Client: My target is a ketosteroid isomerase-related protein from Actinomycetes. Its sequence is MTERDHGVAGPREIVERLRRGLLGEAGAVEFTEDAVYETPFALPGMARRFTGRAAIQRHLADRAAEGMRAALDIREAVATIYDTTDPEVVAFEFDLSGVRSENAAALAGTPFRFTSSIGVLRARDGQIAHWRDFPNFLGGAEAAGALPRLAALLGGQTMP

The starting minibinder is GDDEEVFERLLKGIKDPEEAELLKLVFRAAGGNMNKMYFILMFLPDEKLKEFKKYVKEKGVDIKDPKEMAKAFKKFLKEFIFSR

Modelled complex:
């Protein structure tokens, strides 16, 4: 075993870097050139799979610009990480809490707390090779005060 | 593309014309991308979407041009949502 093997970030460290990114730390995580990012529980019509570093980075940058930080001021992020029998792979949960931002209208300034996602992540050479991401869309919409709108949008086509 | 077809099917289920127009606004603000549309809808309250609608009207943005609408939305977010 060489010193270089001990210096390469494993999947636990990569998840910890993702956790810090939720609190605003930039540039912490890289994808392999041929990485795959998936969202198997995506809402109807959402893309569920992105292949390649560029496509994934573009998607995640767009998501950050138009995502939960508009309504939620995230003050704490907790990662619960589960090792697997494959040393390249971990499963994990993120729990977020904080205060609803001034953009949350009537809910502004109130506390929120929810499990934001679970994931399964494979690391290779200190980078993300494969990430199956399972966001808690209902919990996020509830935290942001948008659950009734989301429910109406998704269910309205089949209800009088 | 595929996103436009999915959006049109979703839109057919919306009976309130004001809600339908709001969804069209948001889909164009998302640059015709369903994922972005959902994130905007989940995390930007109705009050802020109404402000964006006024913003594009006042600026004379071509609402038929998804690139112009997406550009306007990014500027709106920077100036009015994330400016603090």
């Amino acid at each position: 075993m060489t010193e270089r093997d001990h210096g390469v970030a494993g999947p636990r460290e990569i998840v910890e870097r993702l956790r810090r990114g939720l609190l605003g730390e930039a540039g912490a995580v890289e994808f392999t050139e041929d990485a795959v990012y998936e969202t198997p529980f995506a809402l109807p019509g959402m893309a569920r799979r992105f292949t390649g570093r560029a496509a994934i980075q573009r998607h995640l940058a767009d998501r950050a610009a138009e995502g939960m930080r508009a309504a939620l001021d995230i003050r704490e992020a907790v990662a619960t990480i589960y090792d697997t029998t494959d040393p390249e792979v971990v499963a994990f949960e993120f729990d977020l809490s904080g205060v609803r931002s001034e953009n949350a209208a009537a809910l502004a300034g109130t506390p929120f707390r929810f499990t934001s996602s679970i994931g399964v992540l494979r690391a290779r050479d200190g980078q993300i090779a494969h990430w199956r991401d399972f966001p808690n869309f209902l919990g996020g919409a509830e935290a942001a005060g948008a659950l009734p709108r989301l429910a109406a949008l998704l269910g309205g086509q089949t209800m009088p | 593309g595929d996103d436009e077809e999915v959006f049109e099917r979703l839109l057919k289920g919306i009976k309130d014309p004001e809600e339908a127009e709001l969804l069209k606004l948001v889909f164009r603000a998302a640059g015709g991308n369903m994922n972005k549309m959902y994130f905007i809808l989940m995390f930007l309250p109705d009050e802020k979407l109404k402000e964006f609608k006024k913003y594009v009207k006042e600026k004379g943005v071509d609402i038929k041009d998804p690139k112009e609408m997406a550009k306007a939305f990014k500027k709106f977010l920077k100036e009015f949502i994330f400016s603090r």

Where does it sit?

Consultant: Mainly through helix 3, it covers a nonpolar target patch including M46, F137, L150 and L153, bordered by acidic D62 and E66, basic R149 and the N103 loop. The structures and binding changes are all computed, with nothing measured experimentally.

Client: Take binder candidate K36R/I81T/F82Y. K36 forms a salt bridge with target D62, I81 touches target A70 and N103, and F82 rests on target R69 and A70.

Consultant: Predicted binding is weaker, so the start remains the incumbent. R36 keeps the bridge, but T81 and Y82 largely let go. The binder's tail probably needs its nonpolar contacts.

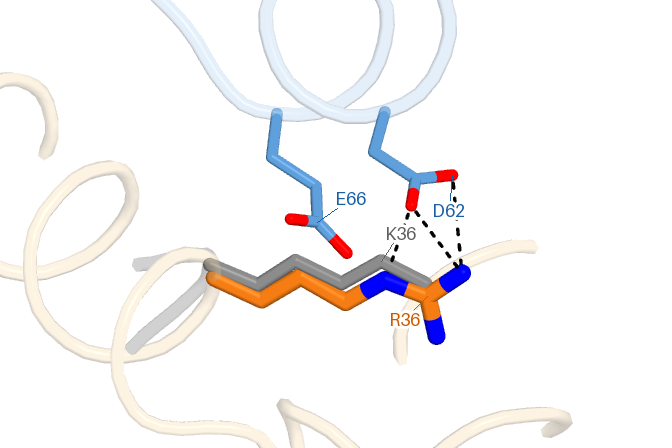
K36R beside target D62 and E66, with the old side chain gray, the new one orange and target residues blue. Throughout, dashed lines are the polar contacts of just the one model drawn; the text follows the consensus of the predictions, so the two can differ.

Client: What about E5K/A70R? Neither original residue, in helices 1 and 5, consistently touches the target.

Consultant: Predicted binding is about the same, and the start stays. R70 bridges to target E66, but an added charge pair apparently guarantees no gain.

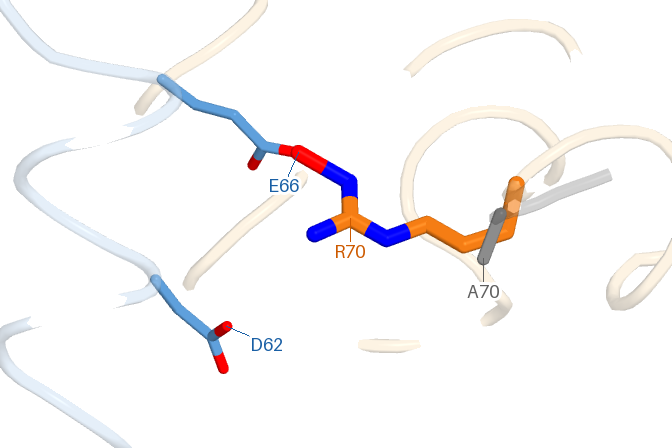
A70R with target D62 and E66.

Client: And E47D/L77P/F80N? E47 in helix 4 grazes target A105; in helix 5, L77 grazes target A65 and E66, and F80 target N103.

Consultant: The prediction is weaker binding. All three lose touch, and binder F82 leaves target R69 and A70. Proline may disrupt helix 5, displacing the tail.

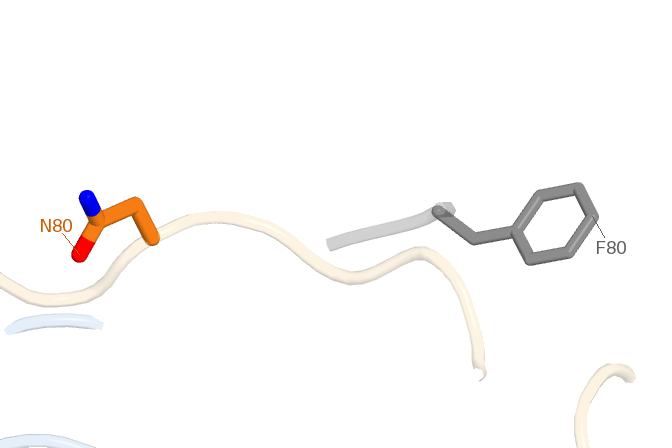
F80N, with the old binder laid onto the new pose and no target residue close enough to draw.

Client: Consider K36R/L49M/A70R. K36 pairs with target D62, L49 in helix 4 brushes target R149, and binder A70 has no partner.

Consultant: This becomes the incumbent, with stronger predicted binding. Both arginines pair with target D62 and R70 also reaches target E66, while M49 makes no lasting contact. The arginines may cooperate on this acidic edge, though no replacement is isolated.

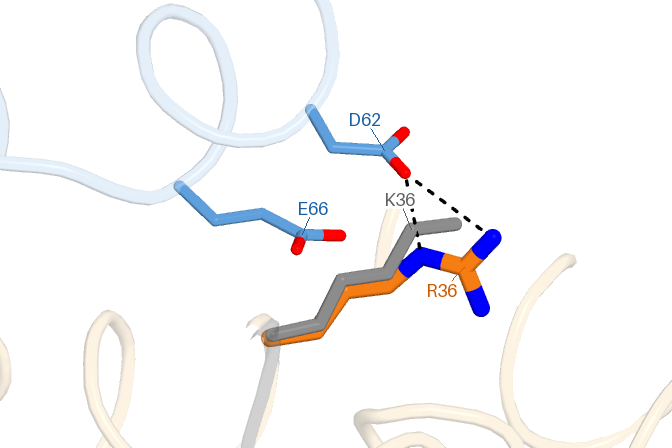
K36R near target D62 and E66.

Client: How does L41E/I81T fare? L41 in helix 3 touches target R149 and L153, its backbone hydrogen-bonding to that arginine. I81 meets target A70 and N103.

Consultant: Predicted binding is far weaker. E41 adds a salt bridge to target R149, but T81 again loses its grip. Partly burying a charge beside a leucine may compound the loss at the tail.

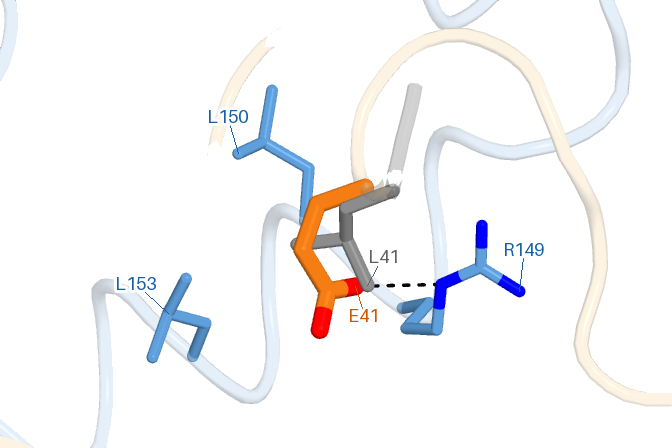
L41E with target R149, L150 and L153.

Client: What of K48L/R70Q? K48 in helix 4 lies against target N103, and R70 bridges target D62 and E66.

Consultant: Much weaker binding is predicted. L48 keeps its contact, but neutral Q70 forfeits both bridges, and helix 3 loses some packing. I suspect the missing charge at 70, though K48L may contribute.

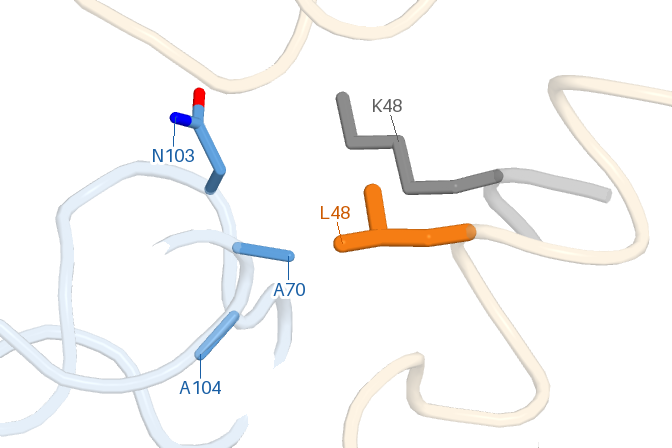
K48L near target A70, N103 and A104.

Client: Take N35D/F73Y. N35 in helix 3 touches target M46 and H59 and hydrogen-bonds to target A47's backbone. F73 in helix 5 skims target E66.

Consultant: Predicted binding is stronger, and both replacements join the incumbent. D35 keeps those contacts and adds a hydrogen bond to target H59, while Y73 settles against target E66. Carboxylate is a good acceptor for histidine, but either replacement could be responsible.

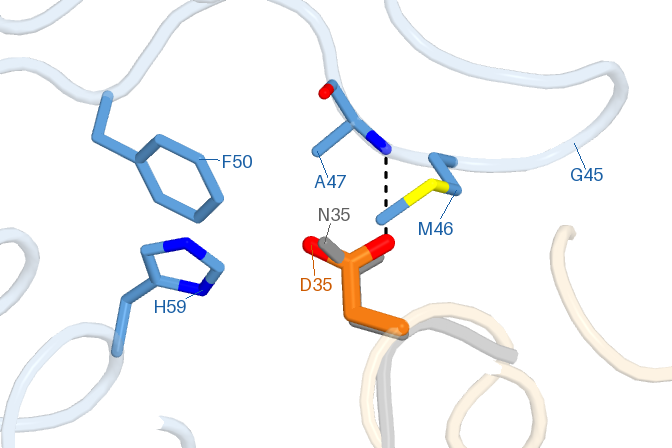
N35D among target M46, A47 and H59.

Client: And R36A/Y38F? R36 pairs with target D62. Y38 in helix 3 nestles among target L43, M46, L150, L153 and L154, hydrogen-bonding to target P44's backbone.

Consultant: Modelled binding weakens. A36 loses the bridge, although binder K74 picks one up. F38 retains most packing but lacks the hydroxyl for the hydrogen bond. Either polar loss could matter.

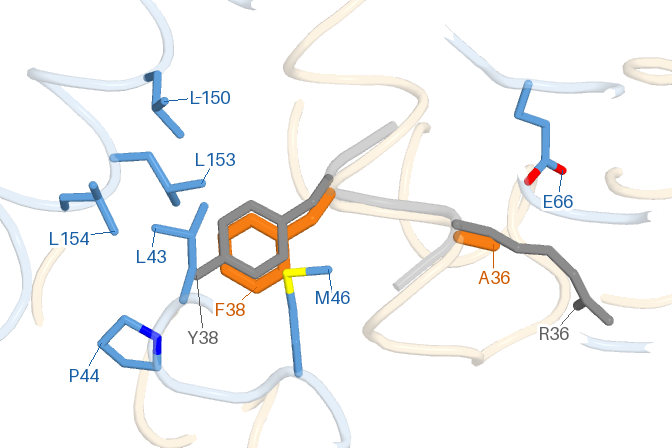
Y38F and R36A with target P44, M46, E66 and L153.

Client: What about L23F/F39M? L23 in helix 2 touches target L153; F39 in helix 3 contacts target M46, H59, R63 and E66.

Consultant: The pair gives stronger predicted binding and a new incumbent. F23 spans target A152 and L153, while M39 keeps only target R63. The ring may cover the target helix better, or flexible methionine may relieve crowding.

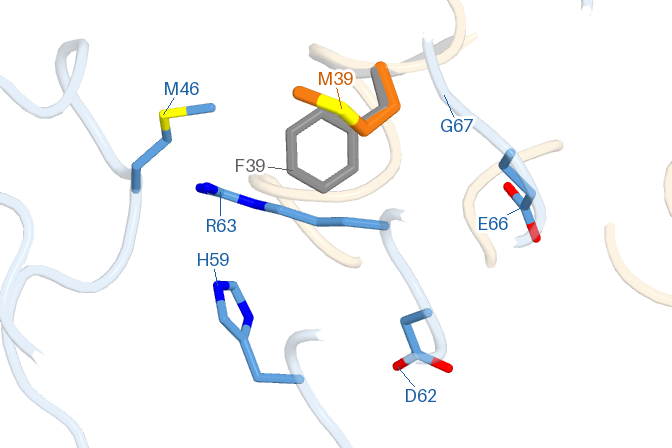
F39M beside target M46, H59, R63 and E66.

Client: Consider L41M/M42A. L41's backbone bonds to target R149, and neighbouring M42 sits against target F137, A141 and L150.

Consultant: There is little change in predicted binding, so the incumbent stays. M41 gains packing against target R149 and L153, whereas A42 scarcely reaches its pocket. Gain and loss may cancel.

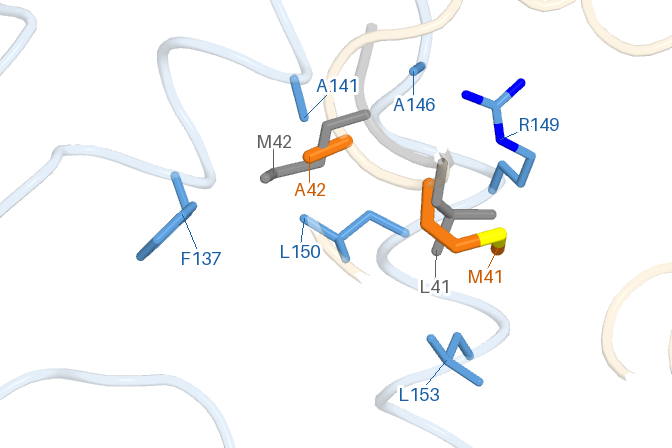
M42A and L41M with target F137, A141, R149 and L153.

Client: And L41V alone, where leucine offers just that backbone bond to target R149?

Consultant: Binding is predicted to be stronger, making this the incumbent. V41 keeps the bond and packs against target R149, L150 and L153; binder F23 and M37 gain contacts too. The shorter, branched side chain probably lets the helices fit more closely.

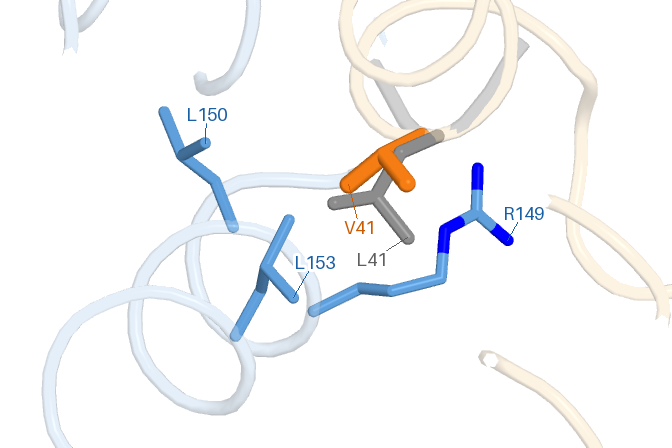
L41V beside target R149, L150 and L153.

Client: Take M42I/D46L/I81V. M42 occupies its pocket, D46 in helix 4 pairs with target R149, and I81 touches target A70 and N103.

Consultant: Predicted binding holds roughly level, leaving the incumbent in place. I42 keeps the pocket contacts, and V81 retains target A70 and a backbone bond to target N103. L46 loses the bridge, which seems dispensable here.

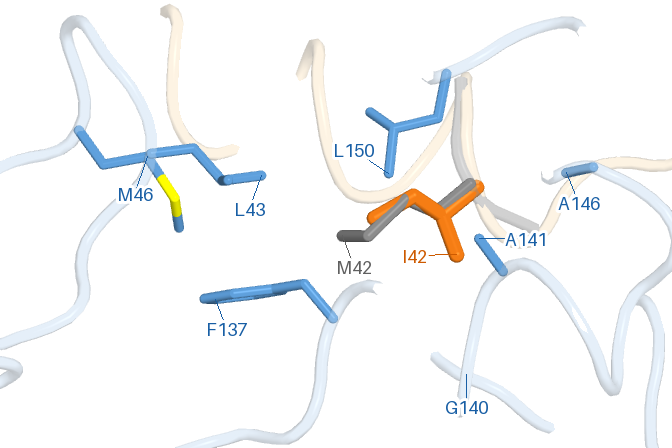
M42I among target F137, A141 and L150.

Client: How about Y38L/D46L/K59R? Y38 spans the nonpolar patch, D46 bridges target R149, and K59 in helix 4 has no target partner.

Consultant: This candidate's predicted binding is weaker. L38 reaches only target M46, L46 loses the bridge, and R59 stays unengaged. Since D46L appears in a tolerated combination, losing tyrosine is the likelier cause.

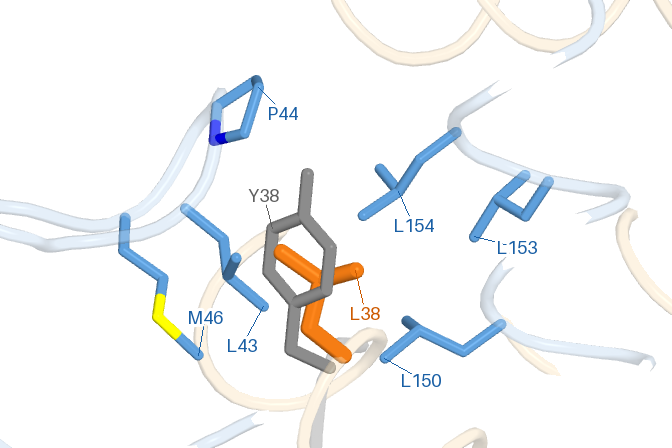
Y38L with target P44, M46, L150 and L153.

Client: And K15Q/M37V/I40D? Loop residue K15 makes no target contact; in helix 3, M37 rests on target L153 and I40 grazes target R149.

Consultant: Computed binding comes out weaker. Q15 stays free, V37 hardly reaches target L153, and D40 hydrogen-bonds to the backbone of target E66 and G67. Binder V41 loses target R149 and L150, suggesting that helix 3 shifts away from them.

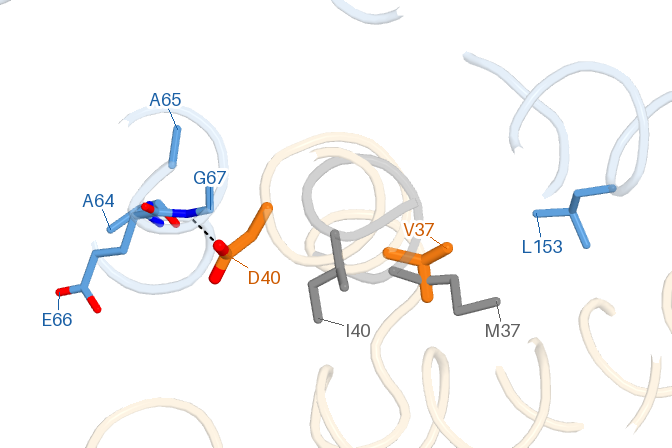
I40D and M37V near target E66, G67 and L153, with the old binder laid onto the new pose.

Client: What of Y38L/M42I? Y38 covers the patch and bonds to target P44; M42 contacts target F137, A141 and L150.

Consultant: Predicted binding is weaker than the incumbent's. I42 preserves its contacts, but L38 keeps only target L43 and M46. Leucine has neither tyrosine's reach nor its hydroxyl, which probably explains the loss.

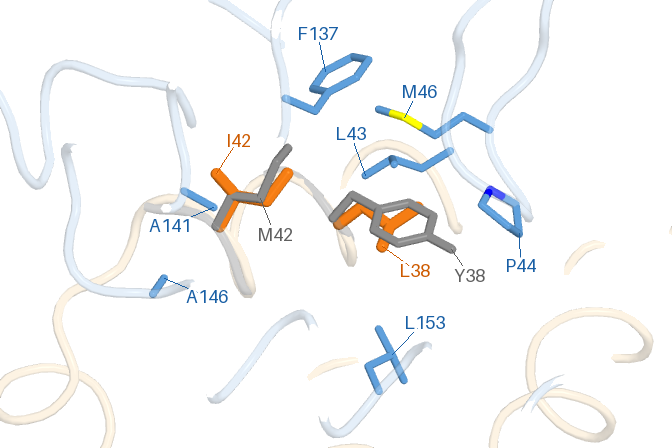
M42I and Y38L with target L43, M46, F137 and A141.

Client: Consider M34K/E47I/F82N. M34 in helix 3 touches target G45, E47 target A105, and F82 target R69 and A70.

Consultant: The result is far weaker predicted binding. K34 and I47 keep their partners, while N82 trades its packing for a hydrogen bond to target A65's backbone. Losing the ring may be costly, though the other replacements could contribute.

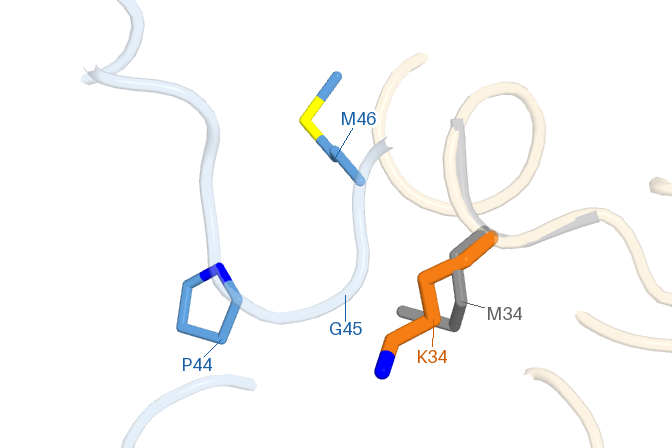
M34K beside target P44, G45 and M46.

Client: Which design is best overall?

Consultant: The incumbent carrying L23F/N35D/K36R/F39M/L41V/L49M/A70R/F73Y, with far stronger predicted binding than the start. Its sequence is GDDEEVFERLLKGIKDPEEAELFKLVFRAAGGNMDRMYMIVMFLPDEKMKEFKKYVKEKGVDIKDPKEMRKAYKKFLKEFIFSR

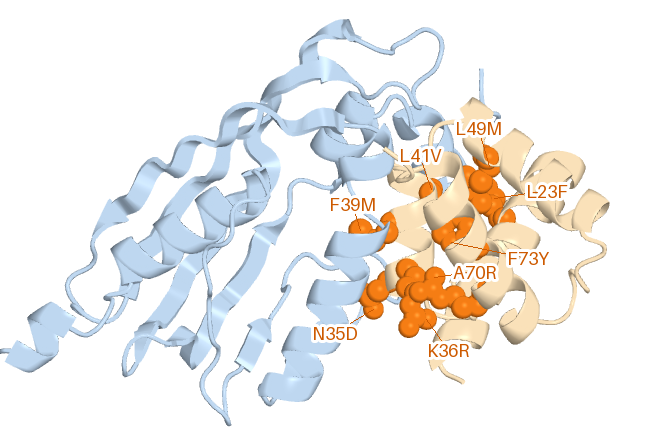
The final complex, with the target pale blue, the binder pale orange and side chains that differ from the start as orange spheres.

Client: So what does this target want from a binder?

Consultant: The predictions favor a snug helix 3 on the nonpolar patch: tyrosine at binder position 38 for packing and a hydrogen bond, and compact valine at 41, the only replacement assessed alone. Position 42 accepts other nonpolar side chains in combination, and F23 with M39 is favored as a pair. Binder F43 and P45 also carry contacts but are never varied.

Around that core, they favor binder arginines at 36 and 70 facing target D62 and E66, D35 near target H59 together with Y73, and a nonpolar tail with isoleucine or valine at 81 and phenylalanine at 82. On evidence from combined replacements, they disfavor polar residues in that tail, acids at 40 or 41, proline within helix 5, and giving up binder Y38 or either arginine.